The starting design was a 70-residue minibinder that lay with two helices against its target, an Fe-S metabolism associated domain-containing protein.

Target sequence: MIIEKIKAKGMEISVLEGTDRLQYLIDIANDAAELDNQYKIHDNKIAGCASNLWVVGSKQSNDTMVYRFDADAFITKGTAKLVIDLLNNEQIAEISKLSKNDFKNLGILELLTAQRQSGLSNLIDTLISIAKKNLA

Starting sequence: HKTQEQIDEMEDLADPVLNFLAKKGIITLKEYVKGQNNIDLAIKIGKKYYDKLDDETKAAFDELVKIHNQ

Predicted starting complex, target first:
């Protein structure tokens, strides 16, 4: 279940001390694939982020989602990768049942300013909305 | 002395400064992370490399220092 994946990732992050949580986000940002420039357009941009964050998603033949993304700031890219990796190759129907509240167990909100938390909320809402559009 | 709102604002202003310097290779990603967790260190880094910042990033840094001095 996706909710159990979120809890397990939150437990993994919770063992990190001091600056190691933020360093973890920056390290996974460096590991993230780049998005082709043709997808870095306004229509794919997440609102409410201080820096650019672009997301696209598509349905696979087995009714799972694949999301792709890129971001200009290291913290933004790492935060997006953390969330997207939990949803990639998951069933569209299961993603569509999620809410942003289900992601509280990641335990990363204290690393983020209020503005960054708003950006994360908008990202999660967009990922779920893309999945719901693919239910049809 | 500082409200949580002022602290958040300073962190949001520090990020474009540190991000710019790290992307240019002027500071390491380790220095980036340390600066994100320490506003005094972020200000020290921004002062050290001020002449390397572009105009937009200088403006963010100048506002950061202004808030810090309040």
């Amino acid at each position: 279940m996706i909710i159990e994946k979120i809890k397990a990732k939150g437990m993994e992050i919770s063992v990190l001390e001091g600056t190691d949580r933020l360093q973890y986000l920056i390290d996974i940002a460096n590991d993230a694939a780049e998005l082709d420039n043709q997808y870095k357009i306004h229509d794919n941009k997440i609102a409410g982020c201080a820096s650019n964050l672009w997301v696209v998603g598509s349905k696979q033949s087995n009714d799972t989602m694949v999301y792709r993304f890129d971001a200009d700031a290291f913290i933004t890219k790492g935060t997006a990768k953390l969330v997207i990796d939990l949803l990639n190759n998951e069933q569209i129907a299961e993603i569509s049942k999620l809410s942003k509240n289900d992601f509280k167990n990641l335990g990363i909100l204290e690393l983020l300013t209020a503005q960054r938390q708003s950006g994360l909320s908008n990202l999660i809402d967009t990922l779920i909305s893309i999945a719901k559009k693919n239910l049809a | 002395h500082k409200t949580q709102e002022q602290i958040d604002e300073m962190e949001d202003l520090a990020d474009p400064v540190l991000n710019f310097l790290a992307k240019k290779g002027i500071i390491t990603l380790k220095e980036y992370v340390k600066g994100q967790n320490n506003i005094d260190l972020a200000i020290k880094i921004g002062k050290k490399y001020y002449d390397k910042l572009d105009d937009e990033t200088k403006a963010a840094f100048d506002e950061l220092v202004k808030i810090h001095n309040q």

On the binder's first helix, Asp8, Glu11 and Asp12 met the target stretch from Thr113 to Arg116, while Asn19, Ala22 and Lys23 faced target Asp72 to Phe74. On the second helix, Leu29, Tyr32, Val33, Gln36 and Asn37 covered a helical target surface built around the hydrophobic Leu22, Ile26, Phe74 and Ile75. Each variant was made from, and compared with, the best design so far, termed the incumbent. All structures and binding effects described here were computed, and none has been tested by experiment.

## Variant 1: N37E

In simulations of the complex, the N37E variant bound less favorably than the incumbent. Binder Asn37 had rested against target Thr19. The longer, charged glutamate yielded no reliable pose, so its contacts could not explain the loss.

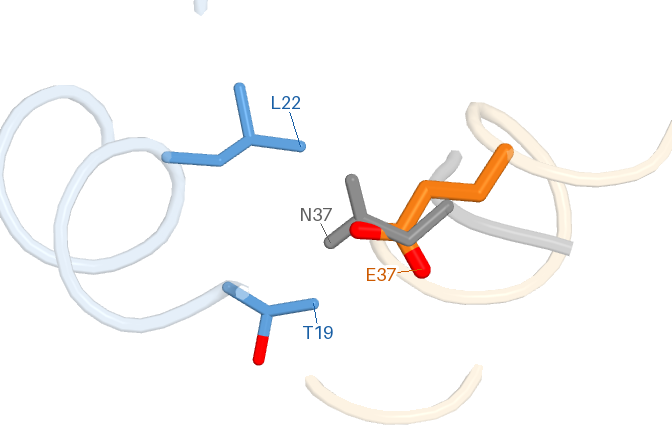
N37E beside target Thr19 and Leu22, with the old side chain in gray, the new in orange and target residues in blue. In every panel, a dashed line is a polar contact in that particular model; the discussion ignores those that don't recur across predictions.

## Variant 2: L29F

For L29F, predicted binding deteriorated sharply relative to the incumbent. Binder Leu29 had nestled among target Ile26, Asn30 and Phe74. The variant could not be placed with confidence, but a rigid aromatic ring may have been too bulky for that space.

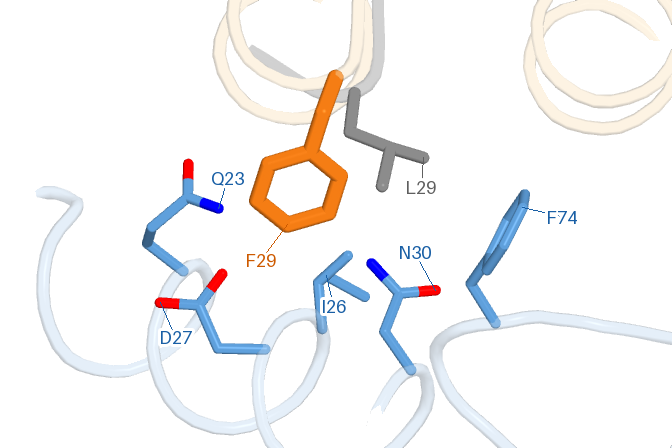
L29F overlaid on the earlier pose, with target Gln23, Ile26, Asp27, Asn30 and Phe74.

## Variant 3: D12Y

D12Y was a large loss for modelled binding. Binder Asp12 had formed a hydrogen bond with target Thr113 and a salt bridge with target Arg116. No dependable pose emerged, although neutral tyrosine could not have kept the charge pairing, which offered a plausible cause.

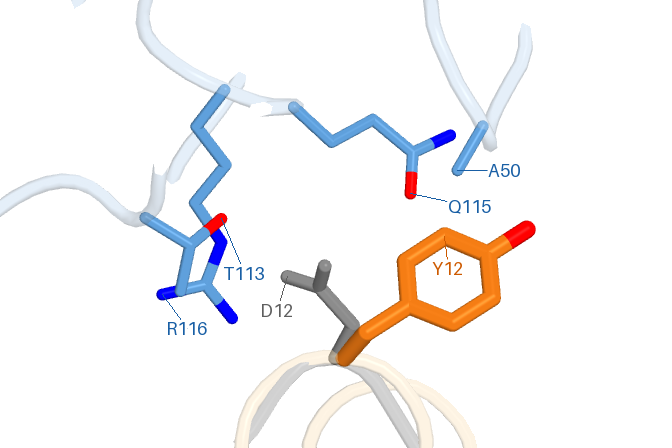
D12Y overlaid on the earlier pose, with target Ala50, Thr113, Gln115 and Arg116.

## Variant 4: Q36K

Following Q36K, computed affinity decreased greatly. Binder Gln36 had lain against target Leu22 and Ile75 while hydrogen-bonding to target Arg116. Lysine would bring a positive charge toward that arginine, though repulsion remained an inference because the variant's placement was uncertain.

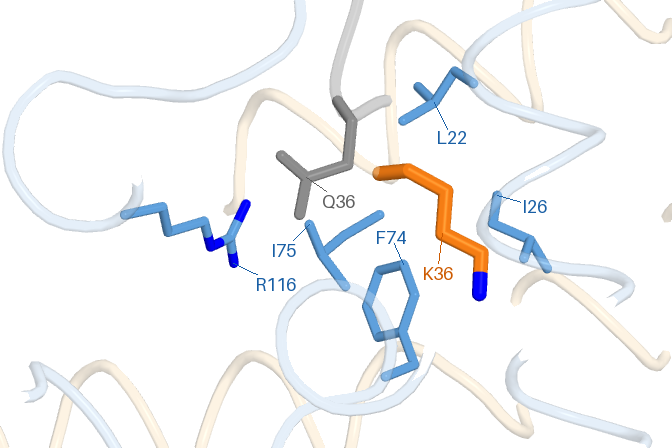
Q36K among target Leu22, Ile26, Phe74, Ile75 and Arg116.

## Variant 5: L29A

L29A appeared highly detrimental to predicted binding. No trustworthy pose was obtained, but alanine was probably too short to reach target Ile26, Asn30 and Phe74 as leucine had. Together with the phenylalanine result, this suggested a site sensitive to size in both directions.

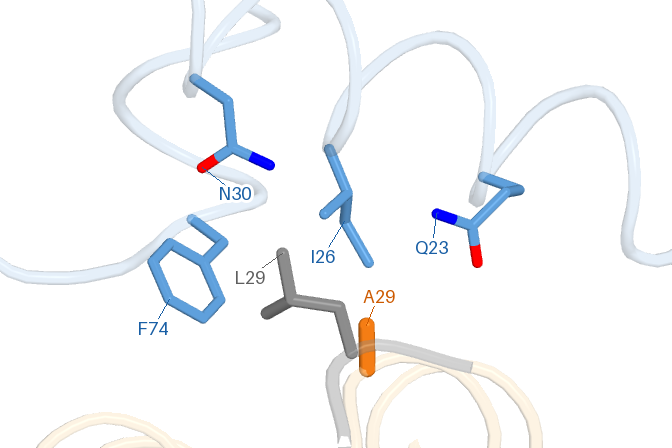
L29A with target Gln23, Ile26, Asn30 and Phe74.

## Variant 6: Y32W

When modelled with the target, the Y32W variant bound far less favorably than the incumbent. Binder Tyr32 had covered target Ile26, Phe74 and Ile75. The broader indole may have fitted this patch poorly, although there was no settled pose to confirm it.

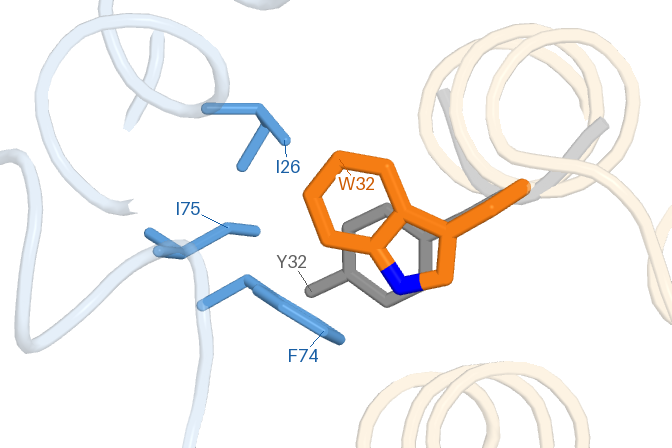
Y32W overlaid on the earlier pose, with target Ile26, Phe74 and Ile75.

## Variant 7: N19R

With N19R, computed binding deteriorated severely. Binder Asn19 had hydrogen-bonded to the target backbone at Asp72 and Phe74 and leaned on Ala73 and Phe74. The new arrangement was unresolved, but such bonds demand precise spacing, which the much longer arginine probably could not match.

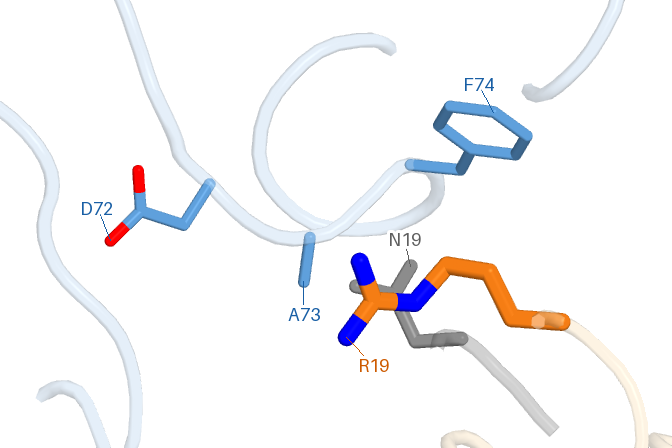
N19R beside target Asp72, Ala73 and Phe74.

## Variant 8: D15N

D15N was predicted to be a major loss for binding. Binder Asp15 had only grazed target Ala73, Ile75 and Arg116, and the variant gave no reliable pose. Since asparagine keeps roughly the shape of aspartate without its charge, a longer-range attraction to that arginine may have mattered.

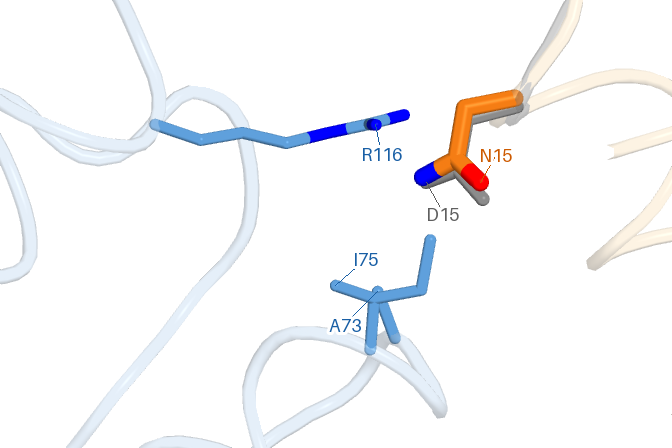
D15N overlaid on the earlier pose, with target Ala73, Ile75 and Arg116.

## Variant 9: Y32L

Expected affinity after Y32L decreased relative to the incumbent. Leucine offered target Ile26, Phe74 and Ile75 a hydrophobic group without tyrosine's flat ring, and its placement was uncertain. As tryptophan had also lost, the patch seemed to prefer tyrosine's particular shape over hydrophobicity alone.

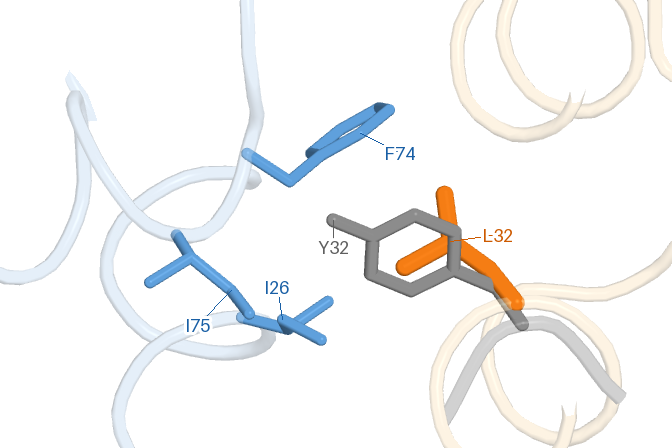
Y32L with target Ile26, Phe74 and Ile75.

## Variant 10: V33T

V33T appeared strongly detrimental to computed binding. Binder Val33 had sat against target Leu22, Gln23 and Ile26. Threonine replaces one methyl with a hydroxyl, which was probably costly to bury on this largely nonpolar surface, although no credible pose showed it.

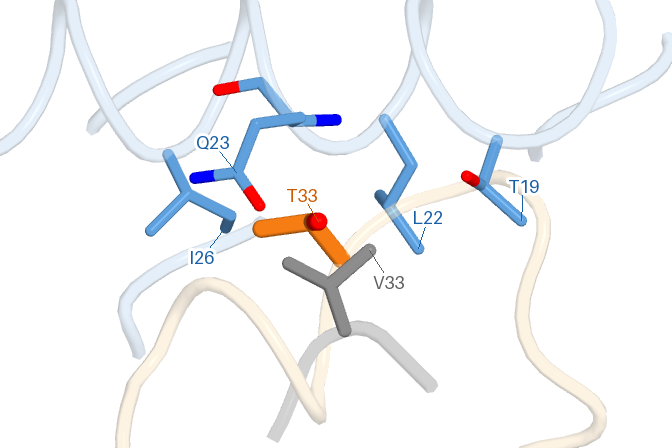
V33T overlaid on the earlier pose, with target Thr19, Leu22, Gln23 and Ile26.

## Variant 11: D8T

In the simulated complex, the D8T variant bound much less favorably than the incumbent. Binder Asp8 had touched target Thr113 and hydrogen-bonded to the backbone of target Ala114. The variant's position was indeterminate, but neutral, branched threonine may have been a poor substitute for the carboxylate.

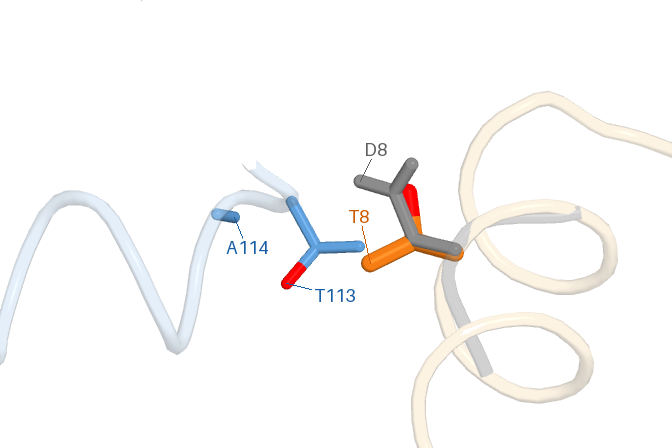
D8T overlaid on the earlier pose, with target Thr113 and Ala114.

## Variant 12: D15L

For D15L, modelled binding deteriorated greatly. There was no dependable pose to show whether leucine reached target Ala73 or Ile75. Like asparagine, it removed a negative charge near target Arg116, consistent with an electrostatic role for binder Asp15. The starting design remained the incumbent.

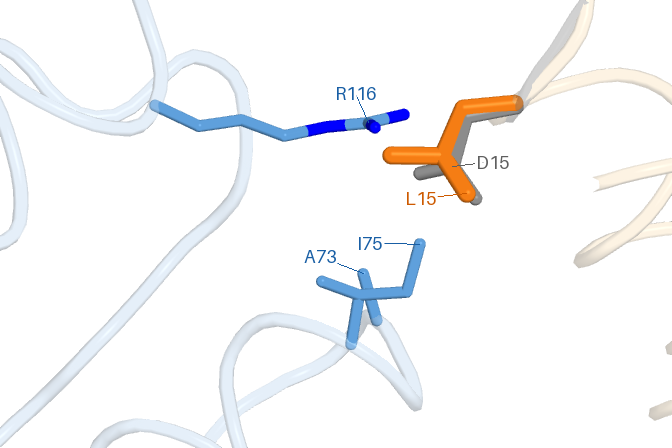
D15L overlaid on the earlier pose, with target Ala73, Ile75 and Arg116.

## Variant 13: E11K

E11K was a large gain for predicted binding, and the variant became the incumbent. Binder Lys11 rested on target Thr113 just as Glu11 had, so this contact did not explain the gain. One possibility was that a positive charge eased repulsion within the acidic face formed by binder Asp8, Asp12 and Asp15, steadying the helix.

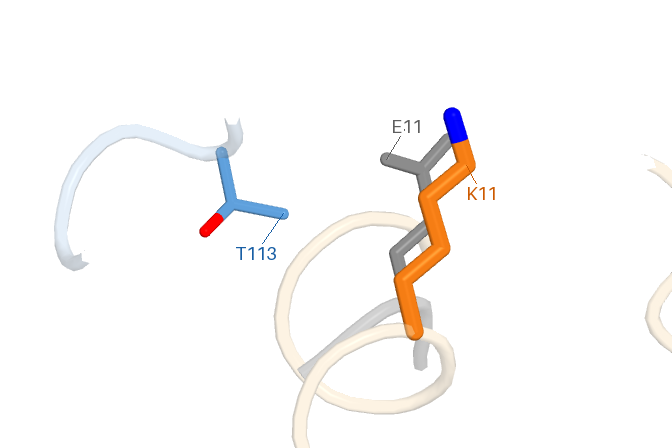
E11K beside target Thr113.

## Variant 14: D8A

Following D8A, computed affinity fell far below that of the new incumbent. Binder Ala8 only brushed target Thr113 and lacked the hydrogen bond to the backbone of target Ala114. Both this and the threonine result pointed to a need for aspartate's carboxylate, a group well suited to the exposed backbone at the start of a helix.

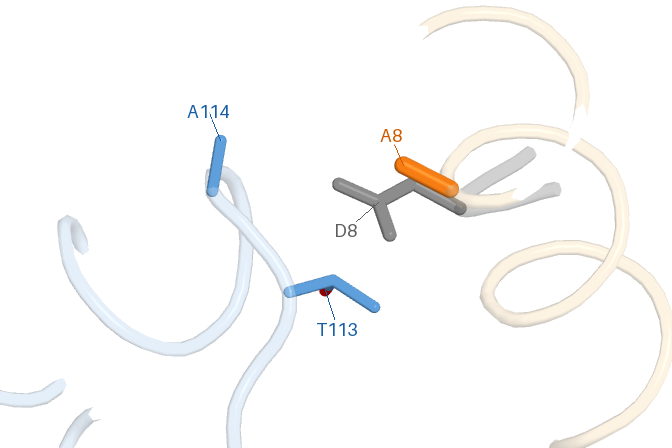
D8A beside target Thr113 and Ala114.

## Variant 15: N37E

N37E, now made in the design carrying E11K, appeared beneficial to modelled binding and was carried forward. Binder Glu37 kept the contact with target Thr19 and also reached target Leu22, plausibly through its extra methylene. The same change had been a loss in the starting design, so length alone was no explanation. Its value apparently depended on binder Lys11, perhaps through overall charge or a better-settled interface.

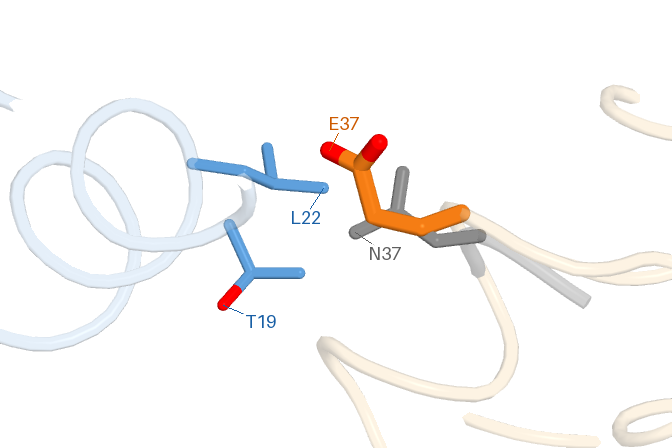
N37E beside target Thr19 and Leu22.

## Variant 16: V33L

In simulations, the V33L variant bound far less favorably than the incumbent. Leucine met the same target residues as valine: Leu22, Gln23 and Ile26. Elsewhere, target Arg116 gained a salt bridge with binder Asp15 but lost both its bridge with binder Asp12 and a hydrogen bond to the backbone of binder Lys11. Binder Leu29 also parted from target Asn30. The larger side chain may have shifted the binder's seating.

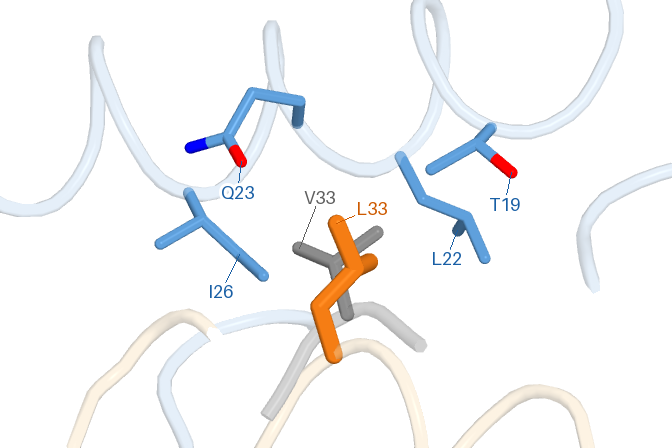
V33L with target Thr19, Leu22, Gln23 and Ile26.

## Variant 17: D12Y

With D12Y, this time added to E11K+N37E, predicted binding again deteriorated sharply. Binder Tyr12 lay against target Ala50 and Gln115, giving up aspartate's bonds to target Thr113 and Arg116. Binder Asp8 lost its hold on target Thr113 and Ala114, and binder Lys11 its backbone bond to the arginine. New links from binder Asp15 to that arginine and from binder Asn19 to the target Asp72 backbone apparently did not compensate.

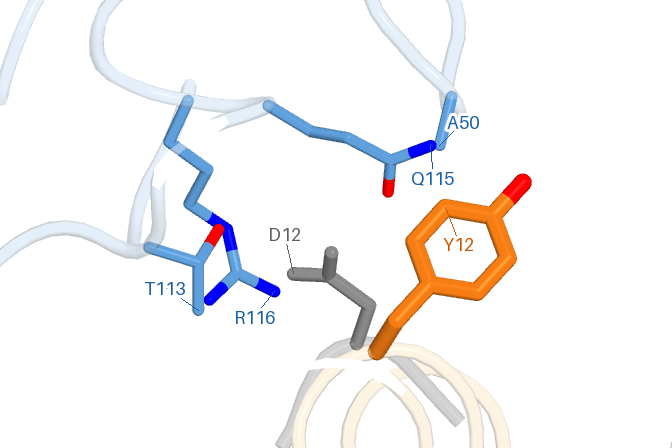
D12Y with target Ala50, Thr113, Gln115 and Arg116.

## Variant 18: A22M

A22M was a large loss for computed binding. Methionine pressed against target Phe74, which alanine had scarcely reached in the incumbent, but binder Leu29 lost contact with target Phe74 and Asn30. Target Arg116 also lost its bond to the binder Lys11 backbone and gained a salt bridge with binder Asp15. The added bulk seemed to win one contact by disturbing others.

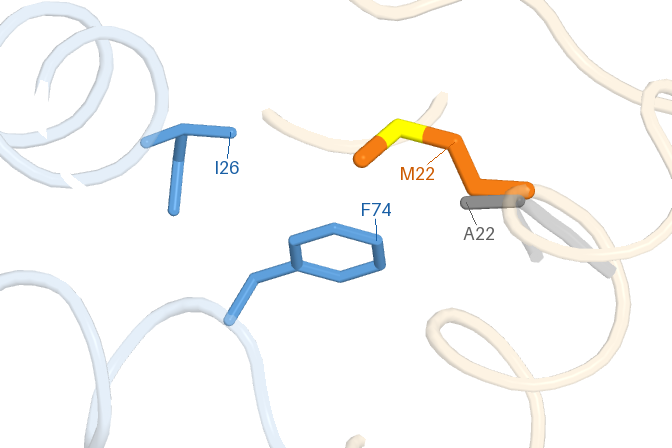
A22M beside target Ile26 and Phe74.

## The resulting design

The best design overall carried E11K+N37E. It had a confidently modelled interface and was predicted to bind far better than the start.

Final sequence: HKTQEQIDEMKDLADPVLNFLAKKGIITLKEYVKGQENIDLAIKIGKKYYDKLDDETKAAFDELVKIHNQ

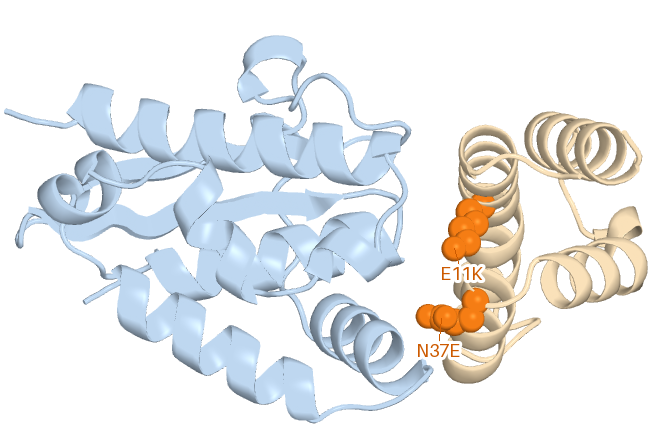
The final complex, with the target in pale blue, the binder in pale orange and the side chains changed by E11K+N37E as orange spheres.

On the binder's first helix, the predictions favored short polar side chains: Asp8 for the backbone of target Ala114, Asp12 for target Thr113 and Arg116, and Asn19 for the backbone of target Phe74. Aspartate was preferred at binder position 15 despite its scant contact, and lysine was much preferred to glutamate at position 11.

On the second helix, they favored a closely sized cover for target Leu22, Ile26, Phe74 and Ile75: a medium aliphatic Leu29, an aromatic Tyr32 and a compact, nonpolar Val33, with neutral Gln36 linking this patch to target Arg116. Glutamate at binder position 37 helped only once Lys11 was present.

The predictions disfavored extra bulk at binder positions 22, 29, 32 and 33, smaller side chains at 29 and 32, a hydroxyl at 33, long cationic residues at 19 and 36, and removal of the aspartates at 8, 12 and 15. New contacts were not favored where they came at the expense of those already anchoring the two helices.